Interviewer: The target is a DUF385 domain-containing protein from Chloroflexota: MRTLEEKKLINEAIYNDRLVDITTTGRKTGKKYRKEVRLRHVEGTVYLTNNPGPRDWAANLYTIPNFLYHFKESAEIEVMAVAVPIKEDEQKRKILTILLSKEDALDQLEARVAGSNLFRIDFPDQ

The starting minibinder is: QNQFDLSGMTIEELIKLIRSFIAAMRAGEDEADEETIEEEAAQYMDLFMLLAELRRMLREGQQ

The two are predicted to dock like this:
Amino acid sequence: MRTLEEKKLINEAIYNDRLVDITTTGRKTGKKYRKEVRLRHVEGTVYLTNNPGPRDWAANLYTIPNFLYHFKESAEIEVMAVAVPIKEDEQKRKILTILLSKEDALDQLEARVAGSNLFRIDFPDQ
Amino acid sequence: QNQFDLSGMTIEELIKLIRSFIAAMRAGEDEADEETIEEEAAQYMDLFMLLAELRRMLREGQQ
């Protein structure tokens, strides 16, 4: 059970932190793999995406969507997370337009819609 | 590994996609999601495939 103070720290981290780690479960091996990724959000809803191309961690999440989300900057807290894929181009365009606009990277939009993974990240214990 | 659906694409749409892909590749070194050598090679293969399709379409006079 997460305390109110921990929930506040997680919410502050979502808005202020730049980097997190994720730990995914290998779809073929069952092994745990930890990787640093950028923390991205739209009004507190967390997303996970990448530059165009396949990623092993994304393939793992399509099969085994439960994973650990590691806040490591403003707070050091590990949170159970569930990845919800967003595959339809118009849904991806809506979210990626917002994210890429924040990063002054809208020139990447078509490549990211066509070739990048996009997940909404849910925190069921939050 | 063909992650792009190019069917039905106009020349203008393909050029826009290629430009966008190049922009994403130029930014990739600053991306926290570090790429393996195999993933980096796959990006170059994707760019090659897009350019080959553009060359094919221009040779055939498609838009």

Designer: All structures and binding outcomes here are predicted, not measured.

Interviewer: Is the Asn2Phe variant a stronger or weaker binder than the start?

Designer: Stronger, by prediction. The binder's loop residue Asn2 has no steady contact, whereas phenylalanine rests against target Gly115, which binder Phe4 now reaches too. Glycine's exposed backbone plausibly suits a flat ring. The edit is kept.

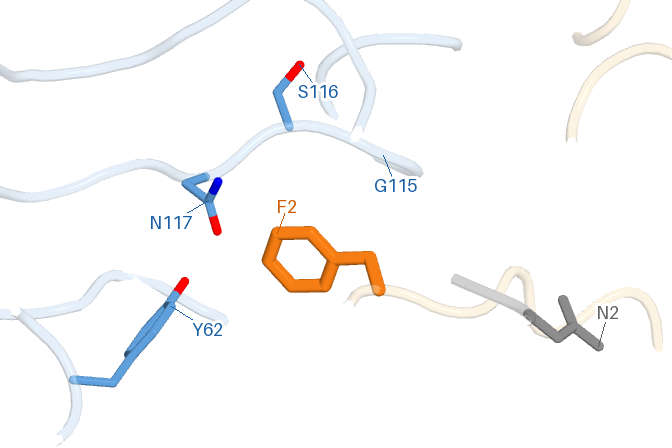
Asn2Phe near target Gly115 and Ser116, with the old side chain gray, the new orange and target residues blue. Here and below, any dashes link polar atoms that lie close in one sampled model; the text follows the consensus of the predictions, so the two can differ.

Interviewer: I only have budget for improved binding. Does Ala32Ile qualify?

Designer: It doesn't; predicted binding drops sharply. The binder's loop alanine fits against target Val37 and Arg38, and with isoleucine no reliable complex emerges. A branched side chain may be too bulky there.

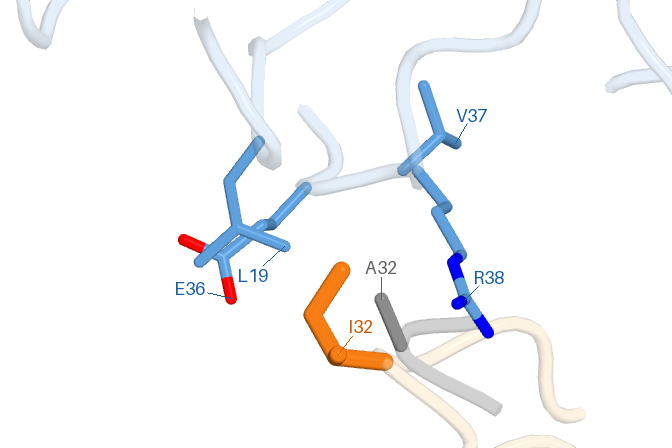
Ala32Ile beside target Leu19, Glu36, Val37 and Arg38.

Interviewer: Should Glu35Asp bind worse than the best design so far?

Designer: Yes, it is expected to be far worse. The binder's loop glutamate lies against target Arg55 and forms a salt bridge with it. Aspartate keeps the charge, yet the binder's placement becomes uncertain, suggesting that length matters.

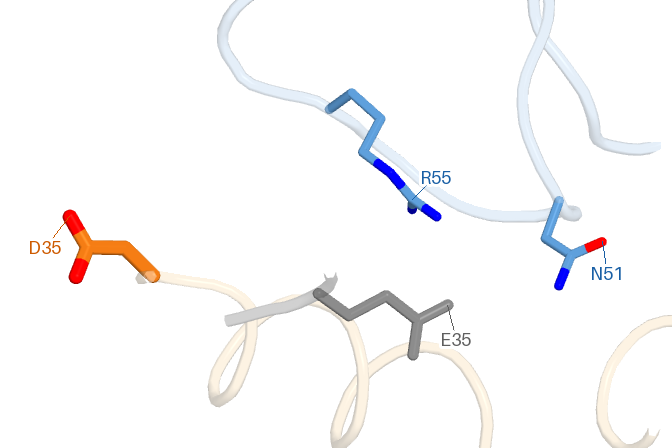
Glu35Asp overlaid on the earlier pose, with target Asn51 and Arg55.

Interviewer: Is Asp30Trp a tighter or looser binder?

Designer: Much looser, as modelled. Binder Asp30, in the same loop, makes a backbone hydrogen bond to target Arg38. Tryptophan yields no trustworthy arrangement, perhaps because a large neutral ring suits this positive neighbourhood poorly.

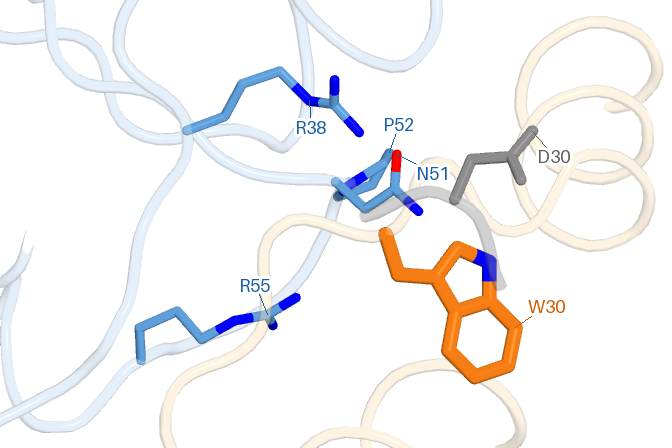
Asp30Trp overlaid on the earlier pose, with target Arg38, Asn51, Pro52 and Arg55.

Interviewer: Is binding lower or higher after Ala27Ser?

Designer: Neither; the prediction is essentially unchanged. This alanine in the binder's first helix grazes target Asn51 and Gln108. Serine hydrogen-bonds to that glutamine, which may only repay the cost of shedding water. It isn't kept.

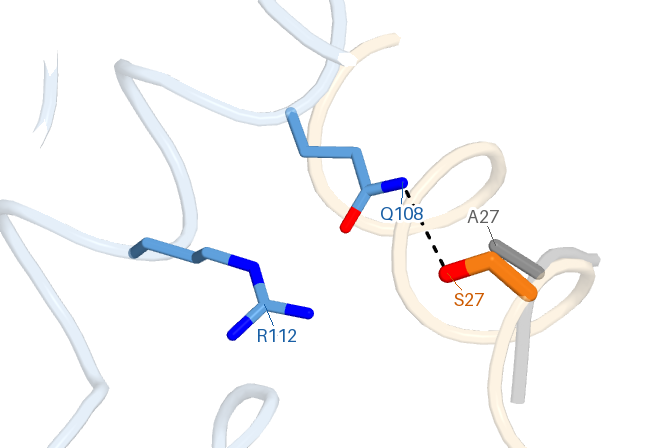
Ala27Ser beside target Gln108 and Arg112.

Interviewer: Does Asp30His/Asp33Val/Glu34Met sacrifice binding strength?

Designer: Yes, much of the predicted strength goes. In the binder's loop, Asp33 forms salt bridges with target Lys35 and Arg55 and a hydrogen bond with target Trp57. Binder Asp30 and Glu34 make backbone hydrogen bonds to target Arg38 and Lys35. The variant cannot be placed reliably. Lost negative charge is a plausible cause, but no single edit takes the blame.

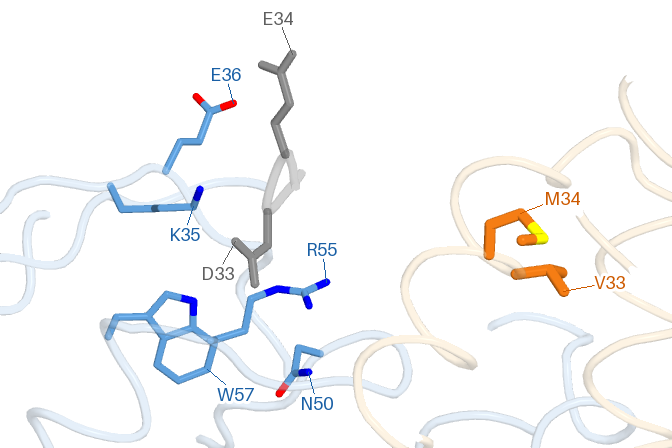
Asp33Val/Glu34Met overlaid on the earlier pose, with target Lys35, Arg55 and Trp57.

Interviewer: Which describes Asp30Gln: stronger or weaker?

Designer: Weaker, by prediction. The backbone hydrogen bond to target Arg38 survives, so the contacts don't explain it. Together with the tryptophan result, it suggests a preference for something short or acidic.

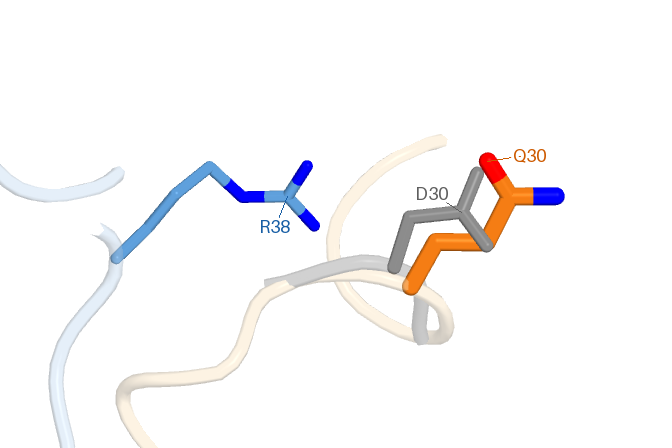
Asp30Gln beside target Arg38.

Interviewer: Does Glu39Asp qualify as an improvement?

Designer: It doesn't; computed binding falls steeply. Glu39, on the binder's second helix, leans on target Arg55, near the like charge of target Asp56. Aspartate leaves the complex unresolved, possibly keeping the repulsion while losing the reach.

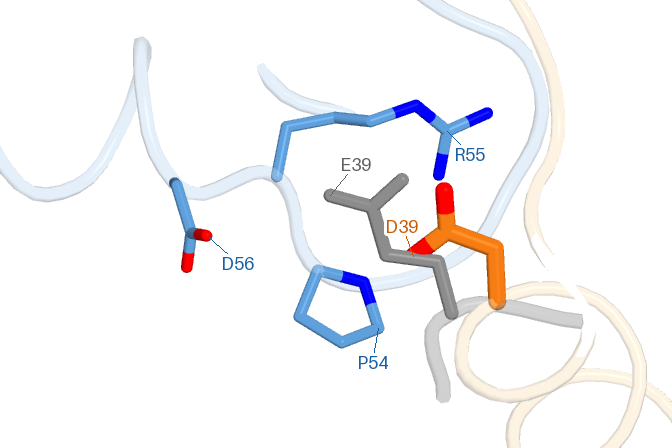
Glu39Asp beside target Pro54, Arg55 and Asp56.

Interviewer: Should Ser20Ile bind worse than the best design so far?

Designer: Yes, far worse in the prediction. Ser20, on the binder's first helix, hydrogen-bonds to the backbone of target Asp107, Gln108, Glu110 and Ala111. Isoleucine gives no dependable fit, probably because it lacks the hydroxyl and needs more room.

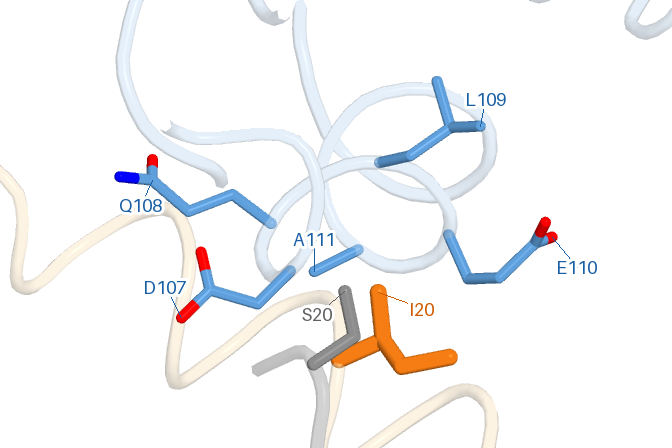
Ser20Ile overlaid on the earlier pose, with target Asp107 through Ala111.

Interviewer: Is Ser20Arg/Ala32Asp/Glu35Asp tighter or looser?

Designer: Far looser, as modelled, with no convincing placement. Arginine replaces the hydroxyl that bonds to the target's helix, a charge replaces the methyl beside target Val37, and the partner of target Arg55 shortens. Glu35Asp is damaging alone, so this trial says little about the other edits.

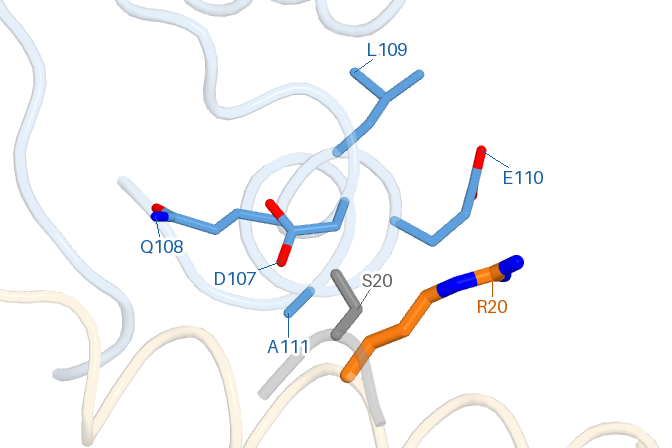
Ser20Arg beside target Asp107 through Ala111.

Interviewer: Is binding lower or higher after Glu35Gln?

Designer: Much higher, by prediction. Glutamine gives up the salt bridge but still lies along target Arg55. Given the aspartate result, this position seems to need length rather than charge.

Nearby, binder Glu29 gains a salt bridge with target Arg40, contact with target Asn50 and a hydrogen bond to target Asn51's backbone. Binder Ala23, Asp30 and Glu31 lose their links to target Asp107, Arg38 and Arg40, respectively. Removing a charge may let this very acidic loop settle differently. The edit joins Asn2Phe.

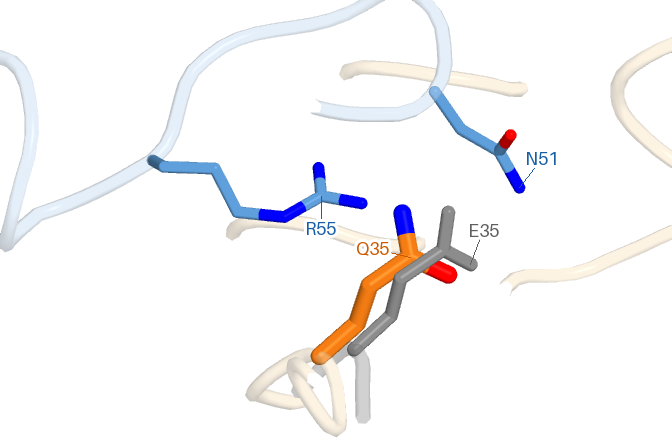
Glu35Gln beside target Asn51 and Arg55.

Interviewer: Does Asp33Tyr sacrifice binding strength?

Designer: Yes, the computed loss is large. Tyrosine touches target Lys35 and Arg55 but loses aspartate's salt bridges to them, along with the hydrogen bonds to target Glu36 and Trp57. The binder shifts, and its Glu29 loses salt bridges to target Arg40 and Arg112. A compact acid at position 33 appears to anchor the loop.

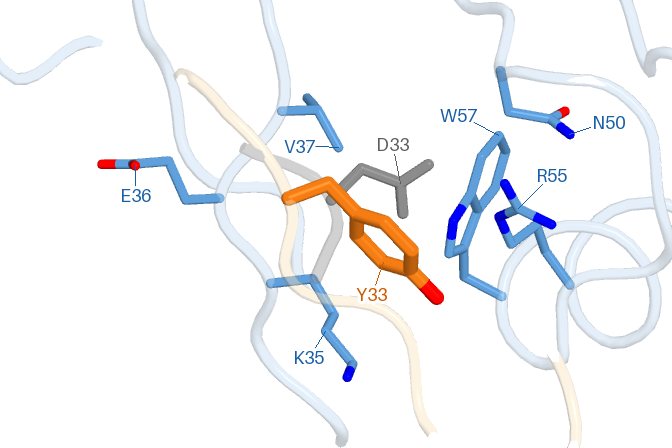
Asp33Tyr beside target Lys35, Glu36, Arg55 and Trp57.

Interviewer: Is Ala24Phe/Glu29Asn/Asp33Asn stronger or weaker than the best design so far?

Designer: Much weaker, as predicted. On the binder's first helix, phenylalanine keeps contact with target Pro52 and Gln108 but loses alanine's backbone hydrogen bond to target Asn51. Binder Asn29 bonds to that asparagine, while binder Asn33 only brushes target Lys35. Both acids' salt bridges vanish and the binder moves. Lost charge may be responsible, though the edits aren't separated.

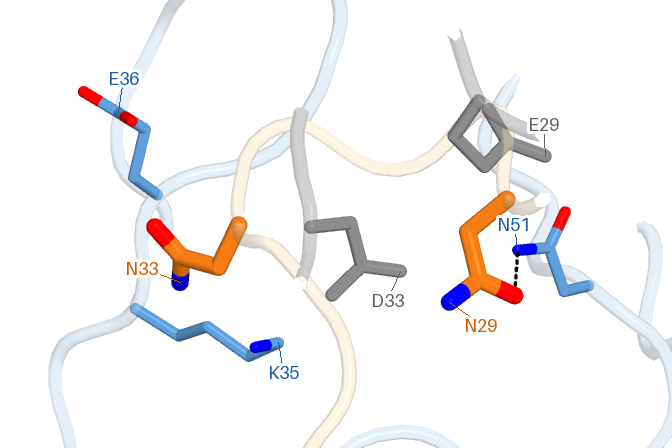
Glu29Asn/Asp33Asn near target Lys35, Glu36 and Asn51, with the old binder overlaid on the new pose.

Interviewer: Does Glu29Gln/Asp33Ala/Glu39Gln earn a place in my budget?

Designer: It doesn't; expected binding goes far down. Binder Gln29 merely skims target Arg38 and Asn51, binder Ala33 has no lasting contact, and binder Gln39 hardly reaches target Arg55. The salt bridges from positions 29 and 33 disappear again, and a new one between binder Glu31 and target Arg55 apparently cannot compensate.

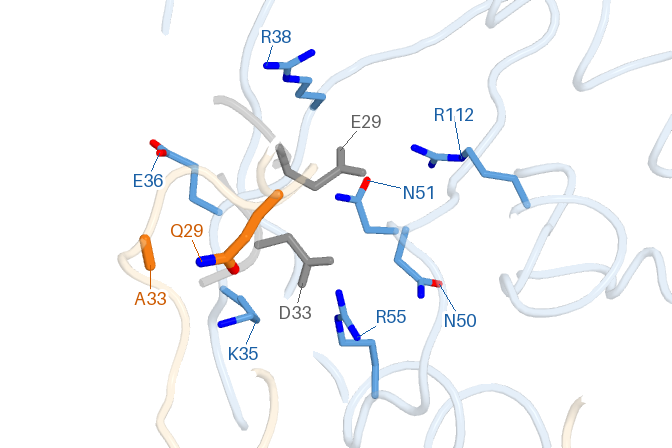
Glu29Gln/Asp33Ala beside target Lys35, Arg38, Asn51, Arg55 and Arg112.

Interviewer: Should Phe21Leu/Asp46Met/Arg56Lys bind worse?

Designer: No, it is predicted to bind better. On the binder's first helix, leucine preserves phenylalanine's contacts with target Pro52 and Ala111. On the second, Asp46 only grazes target Gly53 and Pro54, whereas methionine settles against target Pro52 and Gly53. Binder position 56 has no steady contact either way, and binder Gln43 gains a hydrogen bond to target Asn51. A flexible nonpolar chain plausibly suits that proline-rich loop, but the credit belongs to the set, which is kept.

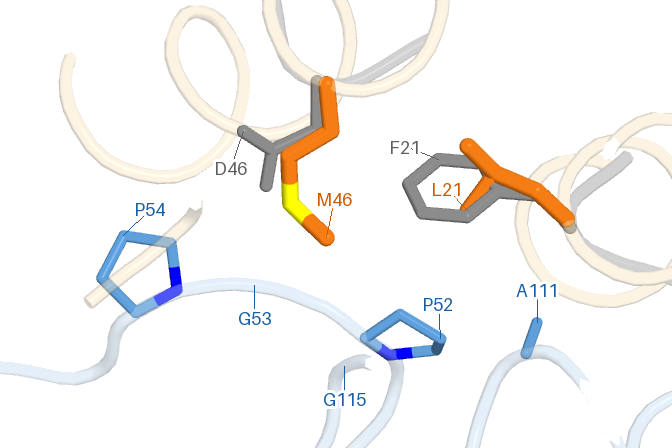
Phe21Leu/Asp46Met beside target Pro52, Gly53, Pro54 and Ala111.

Interviewer: Is Met9Lys/Glu31Gln/Ala32Gly tighter or looser?

Designer: Neither; predicted affinity about matches the best design so far. Binder loop position 9 stays out of steady contact. Binder Glu31 scarcely meets target Glu36, while glutamine hydrogen-bonds to target Arg18 and touches target Leu19. Glycine loosens alanine's fit against target Glu36 and Val37. Gains and losses may cancel, and these edits aren't kept.

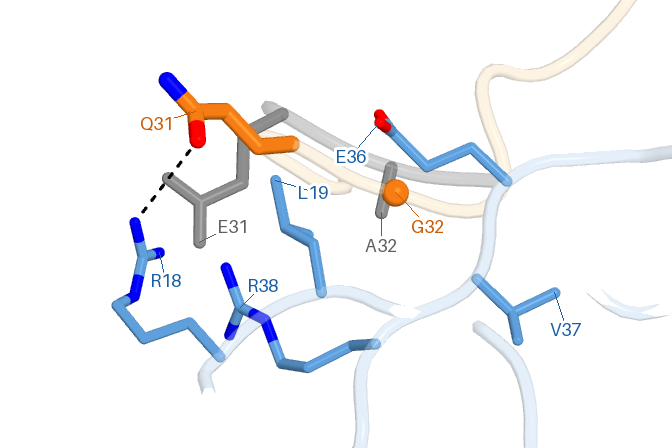
Glu31Gln/Ala32Gly beside target Arg18, Leu19, Glu36 and Val37.

Interviewer: Which design is best overall?

Designer: Asn2Phe/Phe21Leu/Glu35Gln/Asp46Met/Arg56Lys, predicted to bind far better than the start: QFQFDLSGMTIEELIKLIRSLIAAMRAGEDEADEQTIEEEAAQYMMLFMLLAELRKMLREGQQ

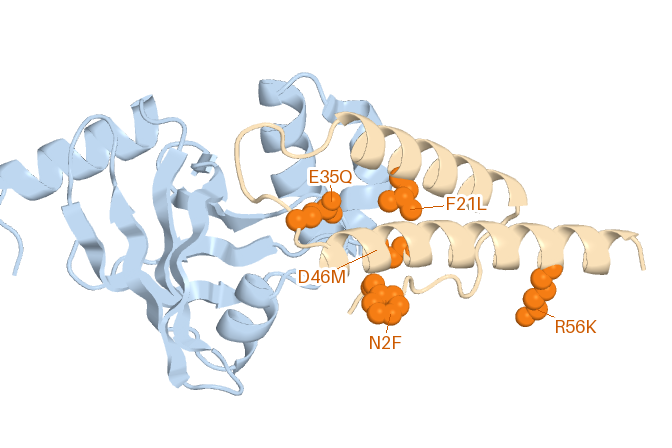
The final complex, with the target pale blue, the binder pale orange and side chains changed from the start as orange spheres.

Interviewer: What does this target want from a binder?

Designer: The predictions favor precisely placed acids in the binder's loop: Asp33 facing target Lys35, Arg55 and Trp57, aspartate retained at 30, and probably Glu29 facing target Arg40 and Arg112. Binder position 35 does best with neutral glutamine, 39 with glutamate's reach, and 32 with something small.

Beyond that loop, they favor binder Ser20's small hydroxyl against the target's helical backbone, and phenylalanine at 2 against target Gly115. Leucine at 21 and methionine at 46 appear to suit target Pro52, though that evidence comes from a combined trial.

They argue against bulk at binder positions 20, 30 and 32, shortening 35 or 39, and removing the acid at 33.